Side-chain preferences of an antibody Fv against a PH domain-containing protein

An antibody approaching this site on a PH domain-containing protein faces a mixed surface, with nonpolar side chains, exposed backbone and charges of both signs spread over strands, loops and bits of helix. Burying the nonpolar parts is favorable, but each polar group stripped of water along the way needs a new partner.

Target sequence: MENNLIYSDKLVDVDDKGIRLKKYYFPLGQAKFVKFQDIFKMEKRQATLTTGKWRIWGSGNLMTWFPLDWLRPKRDIIFFIQMATQSTRIGFTVENTKAFIEAVESKDIRIENS

Starting Fv: VH: QVQLQESGPGLVKPSETLSLTCTVSGFSLTPYILHWVRQAPGKGLEWLGVILSGGITYYNTPFTSRLTISVDTSKNQFSLKLSSVTAADTAVYYCARSRYSPFDHWGQGTLVTVSS VL: EIVLTQSPDFQSVTPKEKVTITCRASQSYGKWLHWYQQKPDQSPKLLIKHASTLLSGIPSRFSGSGSGTDFTLTINSLEAEDAATYYCQQRGDNLYTFGQGTKLEIK

The predicted pose of the binder on its target:
């Protein structure tokens, strides 16, 4: 059945089973659902030129893919997910960093500081 | 049936490279991740490193300069190379698999002795 | 980096007794703590995953509990075949860490 949303904004949803990244796939913007059980590692970093502050959608170096966020250049924190099942890392931003962190950590997923 | 089997030389000379292969069967490599763990005689388990199904590796800190893990998906094999070995590297070496964290299947282990 | 400290290191026990083994993590990484049994000259075998979920085929006398930093493996009525070394294992900053082990022997 439908999972209870723990966090939701225009960019992502978090429920009991994982994280939905809205506007993920280019060009149609279909969502990608990332199950918690498929996450190998999750971390957060300051948003800088080298971490992807100016990457609005997609990938510049084929190492990290970013879902669409028109406002990413104005955000302070970028989150990264390494899934076990793919080599490309996911980089993304959220509208409310504190609330998102609390939601994810309530599911015993550790977000590392890098 | 899920199986993992370690193979390689049982004796390695000091300063040389220890090389082992784990052959897997009974499961698809995607989405699993593959680990090497060792156990010195009479000692506890020590995690060495992991390779993800996408090819990315992570190594336990003491081994980052000496350890290489790789995978050959066409042969259902993954391998360990540990360079510049000493007697302290004498151990039973295990391969194991997981999704996120529990190692749900282990190989039988193979003893590698480092001796002149 | 995470350190897992088991207690006791060694215990000699009588059959039918209740045995409790503890695992203390240096910081909390959630429910990603697992218990393994290793009998002499054998590979480790996963007993309990996610702190408390018993694997299929494992006798019901085994149970796990705990959260945060303190975890416990309990053998409710010890049998002779339970003589083994037990390891906890958790995923954390240094990715995968094992406790030092707890050896159980039969008196």
């Amino acid at each position: 059945m439908e999972n209870n949303l723990i966090y939701s904004d225009k960019l992502v949803d978090v429920d009991d089973k994982g994280i939905r990244l809205k506007k993920y796939y280019f060009p149609l913007g279909q969502a990608k659902f990332v199950k918690f059980q498929d996450i190998f590692k999750m971390e957060k970093r300051q948003a800088t030129l080298t971490t992807g502050k100016w990457r609005i959608w997609g990938s510049g170096n084929l190492m990290t893919w970013f879902p669409l966020d028109w406002l990413r250049p104005k955000r302070d924190i970028i989150f990264f997910i390494q899934m076990a099942t793919q080599s490309t890392r996911i980089g993304f931003t959220v509208e409310n960093t504190k609330a998102f962190i609390e939601a994810v950590e309530s599911k015993d997923i550790r977000i590392e500081n890098s | 049936q899920v199986q993992l089997q370690e193979s390689g030389p049982g004796l390695v000379k000091p300063s040389e490279t220890l090389s082992l292969t784990c052959t897997v069967s009974g499961f698809s490599l995607t989405p699993y991740i593959l680990h090497w763990v060792r156990q010195a005689p009479g000692k506890g388990l020590e995690w060495l490193g992991v390779i993800l199904s996408g090819g990315i590796t992570y190594y336990n800190t003491p081994f980052t300069s000496r350890l290489t893990i790789s995978v050959d998906t066409s042969k259902n094999q993954f391998s360990l190379k540990l360079s510049s070995v000493t007697a302290a590297d004498t151990a039973v070496y295990y391969c194991a698999r997981s999704r996120y964290s529990p190692f749900d299947h282990w190989g039988q282990g193979t003893l590698v002795t480092v001796s002149s | 980096e995470i350190v897992l400290t088991q207690s006791p290191d060694f215990q000699s026990v009588t059959p039918k007794e209740k045995v409790t083994i503890t695992c203390r993590a240096s910081q909390s990484y959630g429910k990603w703590l697992h218990w393994y049994q290793q009998k002499p000259d054998q590979s480790p075998k996963l007993l309990i995953k996610h702190a408390s979920t018993l694997l299929s085929g494992i006798p019901s006398r085994f149970s796990g509990s705990g959260s945060g930093t303190d975890f416990t493996l309990t053998i409710n009525s010890l049998e002779a075949e339970d003589a083994a070394t037990y390891y906890c294992q958790q995923r954390g900053d240094n990715l995968y860490t094992f406790g030092q082990g707890t050896k159980l022997e039969i008196k």

Every structure here, and every gain, loss or tie, was computed rather than measured. Numbering is sequential along each chain. Antibody residues are marked heavy or light, and unmarked residues belong to the target.

In the starting model, both chains gathered around F40 on a target strand. Heavy CDR2 lay along the A84 loop, and the light chain faced the R110 loop. Each variant was built on, and compared with, the best design so far, the incumbent.

Owing to light Y29I, the complex was predicted to strengthen. Both side chains at this CDR1 position lay against R110, so the local contact explained little. Elsewhere, heavy Y100 reached R110, light W32 reached E105 and heavy P31 reached Q37, while heavy CDR2 shed some contacts. The smaller residue may have let the Fv settle differently. This variant became the incumbent.

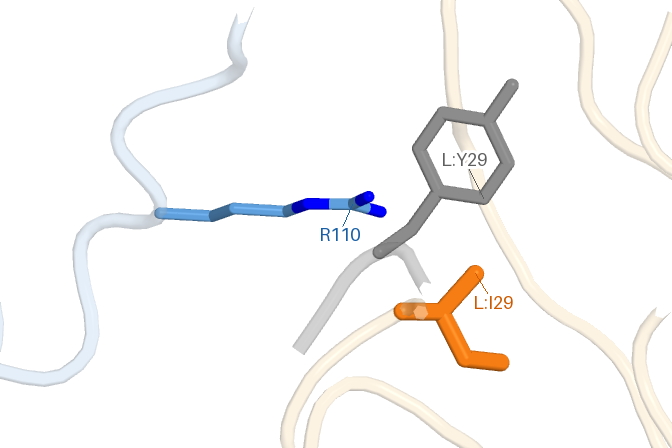
Light Y29I beside target R110, with the old binder overlaid on the new pose, the old side chain gray, the new one orange and the target blue. Here and below, any dashes link polar atoms that lie close in one sampled model; the text goes by what most predictions agree on, which may be fewer bonds.

Carrying heavy L52M, the Fv formed a weaker predicted interaction than the incumbent. The CDR2 leucine had touched both F40 and A84, whereas methionine kept only A84. A branched side chain probably filled that space better than a flexible, linear one.

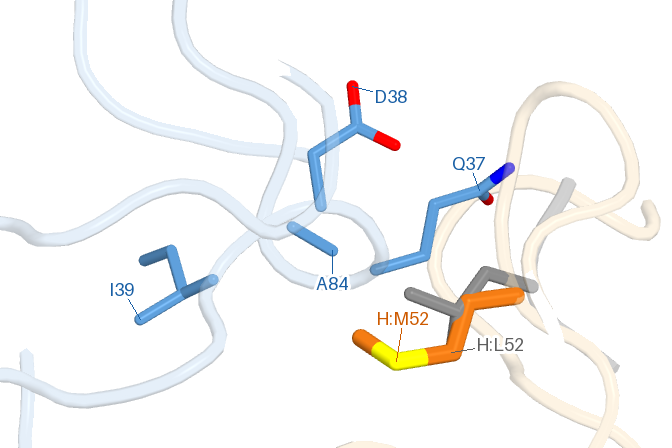
Heavy L52M near target Q37, D38, I39 and A84, with the old binder overlaid on the new pose.

Predicted binding by the light R91V variant trailed far behind the incumbent's. The CDR3 arginine had hydrogen-bonded to the F40 backbone, rested against F40 and K41, and formed a salt bridge with E112. No reliable pose emerged with valine, which presumably lacked the reach and polar groups for those jobs.

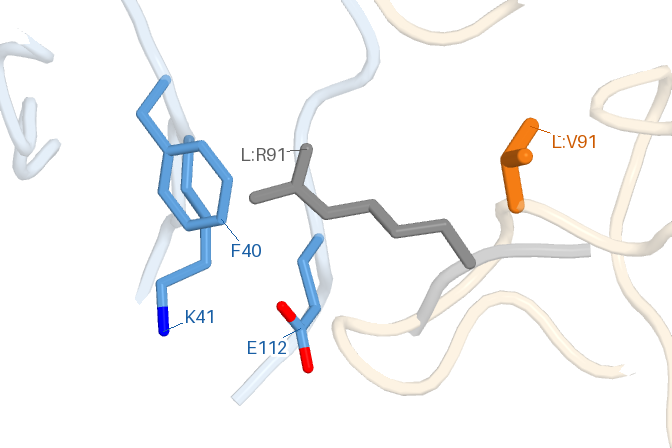
Light R91V with target F40, K41 and E112.

With heavy G54A, the modelled complex strengthened. Alanine preserved the backbone hydrogen bond to A84 and added packing against T85 and Q86, suggesting room for a methyl group beside that loop. Heavy S53 also regained a backbone bond to A84, and heavy R99 its salt bridge with D38. The mutation was kept.

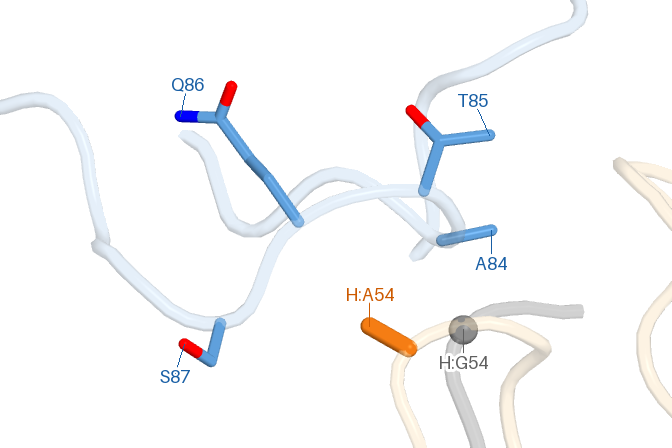
Heavy G54A with target A84, T85, Q86 and S87.

Carrying heavy P31S + light I29V + light W32F + light Y96F, the Fv was predicted to bind far more weakly than the incumbent. The first two positions stayed peripheral, light F32 retained the tryptophan's partners, and light F96 gained packing on F40. The heavy R99 salt bridge to D38 and a light N94 hydrogen bond to K41 disappeared, but no single mutation could be blamed.

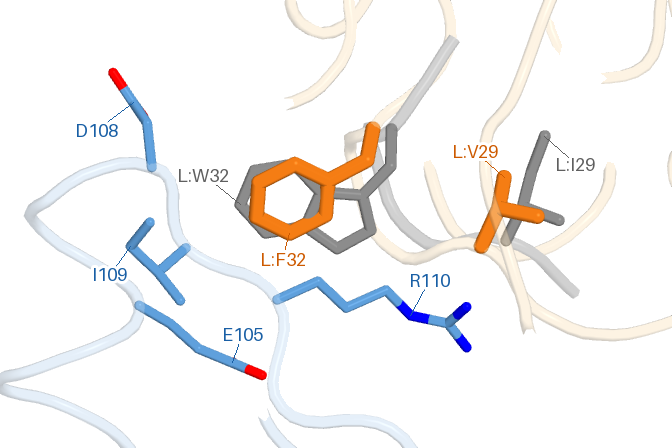
Light W32F + light I29V with target E105, D108, I109 and R110.

Computed binding by the light K31R variant resembled the incumbent's. Either CDR1 cation paired with D108. Arginine added a hydrogen bond to the E105 backbone without evident benefit, and lysine stayed.

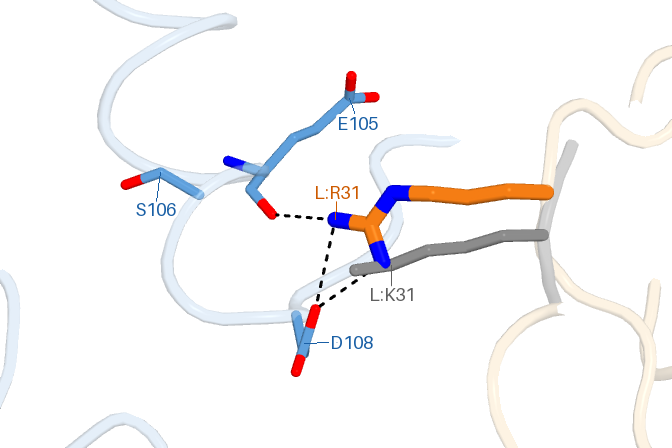
Light K31R with target E105, S106 and D108.

Owing to light Y96F alone, the predicted complex weakened. The CDR3 tyrosine had only grazed F40, and phenylalanine packed against it, so the local contacts did not explain the loss. Heavy R99 parted from D38, and the missing hydroxyl may have mattered indirectly.

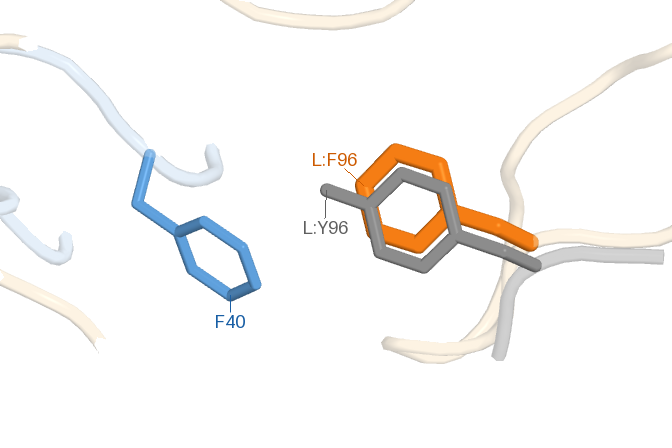
Light Y96F with target F40.

Bearing heavy P31T + heavy I33L + heavy Y100A + light R91Y, the Fv made a weaker modelled interaction than the incumbent. Heavy T31 remained marginal, heavy L33 lost A84, and heavy A100 gave up all of the CDR3 tyrosine's contacts. Light Y91 still covered F40 but lost the hydrogen bond to its backbone and the E112 salt bridge. These costs could not be separated.

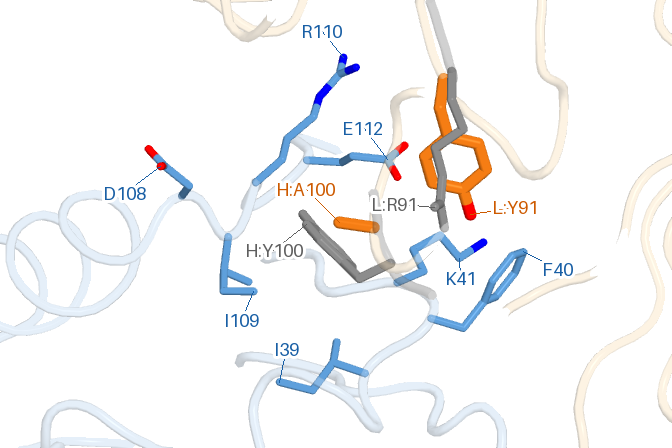
Light R91Y + heavy Y100A with target residues including I39, F40, R110 and E112.

Predicted binding by the heavy L52G variant fell far short of the incumbent's. Removing the side chain that spanned F40 and A84 left no trustworthy pose. Together with the methionine result, this suggested that leucine's bulk and shape both mattered, although glycine may also have loosened the loop.

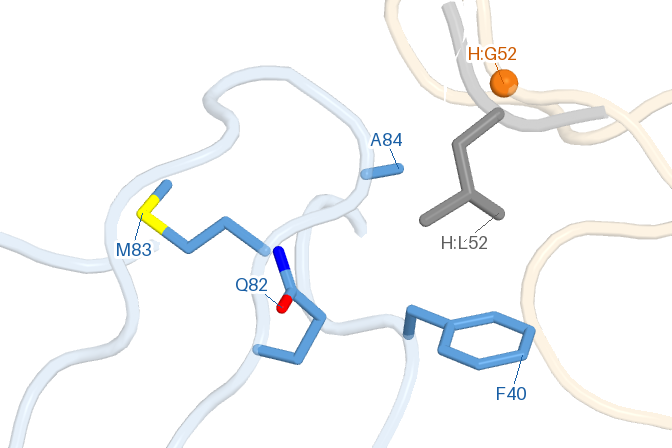
Heavy L52G overlaid on the earlier pose, with target F40, Q82, M83 and A84.

With heavy P31S + heavy A54G + light D93G + light Y96F, the modelled complex held about as before. Heavy G54 surrendered the T85 and Q86 packing, heavy S31 brushed Q37, and light F96 had no stable partner. Light G93 removed a negative charge near E112 while keeping its backbone bond to that residue. That relief may have offset two otherwise unfavorable mutations. The incumbent stood.

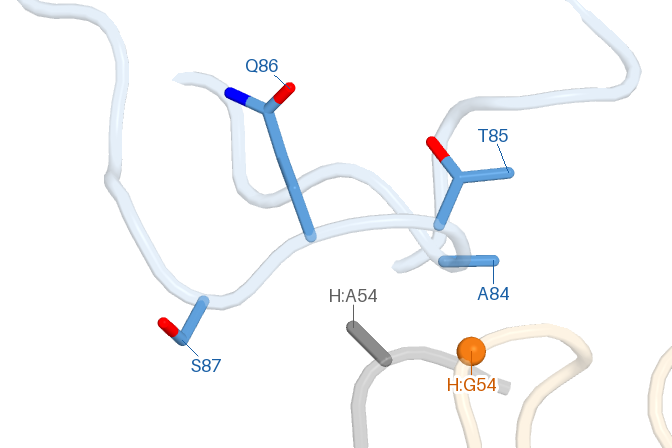
Heavy A54G with target A84, T85, Q86 and S87.

Carrying light W32R, the Fv was expected to bind more weakly than the incumbent. The CDR1 tryptophan had covered D108, I109 and R110. Arginine formed a salt bridge with D108, but light K31 lost its own, and the new charge sat near R110. Both light R32 and heavy Y100 lacked the former I109 packing, apparently a poor trade.

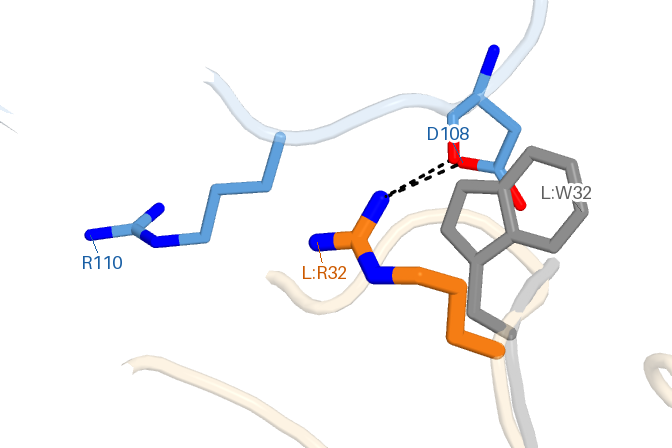
Light W32R near target D108 and R110, with the old binder overlaid on the new pose.

Predicted binding by the heavy P31S + heavy I33F + light G92R + light D93G variant surpassed the incumbent's. In heavy CDR1, F33 brought an aromatic ring to the isoleucine's partners, F40 and A84, while heavy S31 stayed marginal. Light G93 removed the like charge near E112, although light R92 introduced one near R110. Better packing and the loss of the aspartate were plausible causes, but neither was isolated. All four mutations were carried forward.

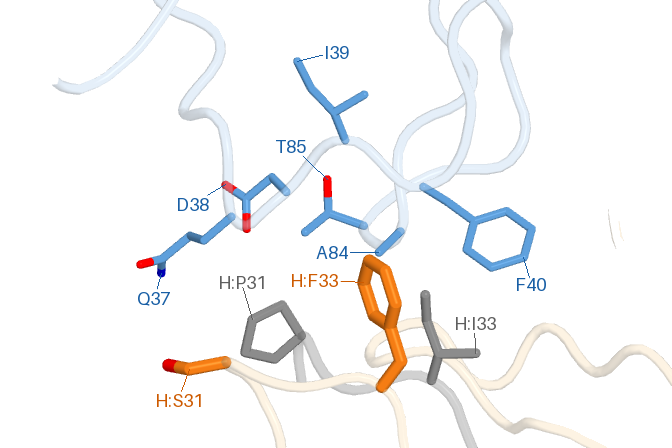
Heavy I33F + heavy P31S with target residues including Q37, F40 and A84.

With heavy G55R + heavy S98A + heavy Y100G + light R92S, the predicted complex stayed about as strong. Heavy positions 55 and 98 made no lasting contact before or after. Heavy G100 abandoned F40, I109 and R110, while light S92 removed the charge beside R110. Either the effects cancelled or the tyrosine mattered less than its contacts implied. None was kept.

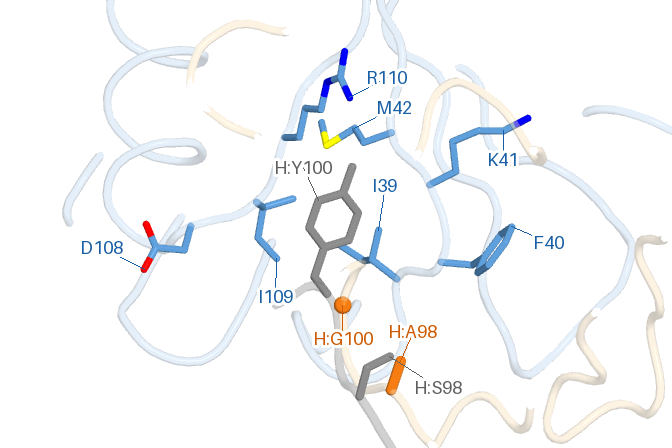
Heavy Y100G + heavy S98A with target residues including F40, I109 and R110.

Carrying heavy S31G + heavy F33T + heavy S53T + light S28V, the Fv roughly matched the incumbent in computed binding. Heavy T33 kept F40 but lost A84, while heavy T53 added a backbone bond to A84, perhaps in compensation. The other two positions only skimmed the target, and the incumbent remained.

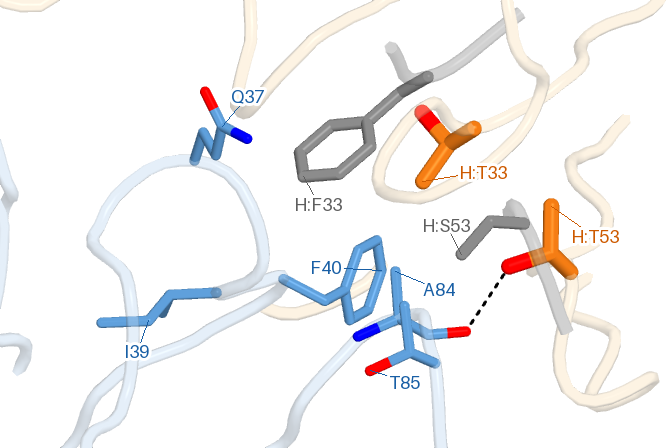
Heavy F33T + heavy S53T with target Q37, I39, F40, A84 and T85.

Modelled binding by the light W32F variant resembled the incumbent's. Phenylalanine lost E105 but still covered D108, I109 and R110, so a smaller ring seemed sufficient. Tryptophan was retained.

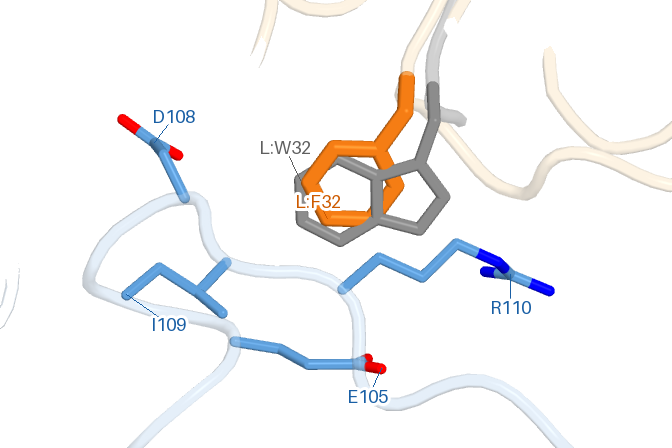
Light W32F with target E105, D108, I109 and R110.

Owing to light W32R, now tried on the newer incumbent, the predicted complex weakened. Arginine lay against R110 and E112, leaving E105, D108 and I109. Light K31 again lost its D108 salt bridge, though light K49 gained one. This stretch of the target appeared to prefer a flat ring to another cation.

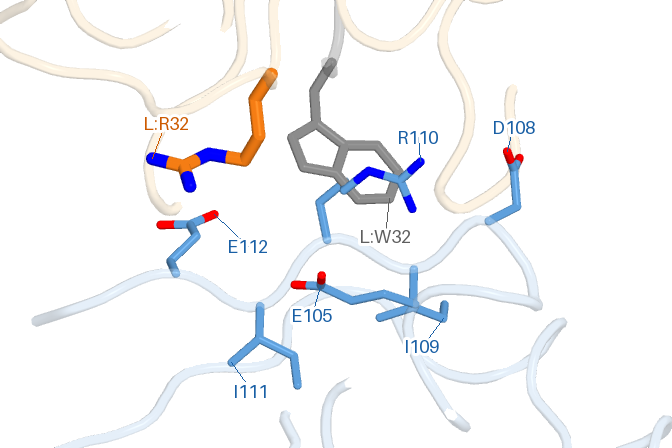
Light W32R with target residues including D108, I109, R110 and E112.

The best design overall carried heavy P31S + heavy I33F + heavy G54A + light Y29I + light G92R + light D93G. Its predicted binding was far better than that of the start, with moderate confidence in the modelled interface.

Final Fv: VH: QVQLQESGPGLVKPSETLSLTCTVSGFSLTSYFLHWVRQAPGKGLEWLGVILSAGITYYNTPFTSRLTISVDTSKNQFSLKLSSVTAADTAVYYCARSRYSPFDHWGQGTLVTVSS VL: EIVLTQSPDFQSVTPKEKVTITCRASQSIGKWLHWYQQKPDQSPKLLIKHASTLLSGIPSRFSGSGSGTDFTLTINSLEAEDAATYYCQQRRGNLYTFGQGTKLEIK

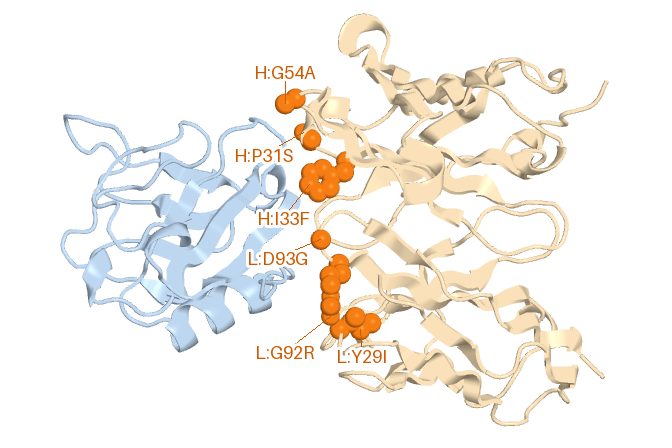
The final complex, with the target pale blue, the Fv pale orange and side chains that differ from the start as orange spheres.

Taken together, the predictions favored enclosing F40 with leucine at heavy 52 and arginine at light 91, which both packed against that residue and bonded to its backbone. Heavy 33 joined this cluster, though its preference was never isolated. They also favored alanine at heavy 54 against the A84 loop, isoleucine over tyrosine at light 29, and an aromatic ring at light 32 across D108 to R110. Lysine or arginine served at light 31 opposite D108, and, more tentatively, light 93 was better without an acid near E112. The changes to avoid were shrinking or reshaping heavy L52, shortening light R91, putting arginine at light 32 and removing the hydroxyl of light Y96.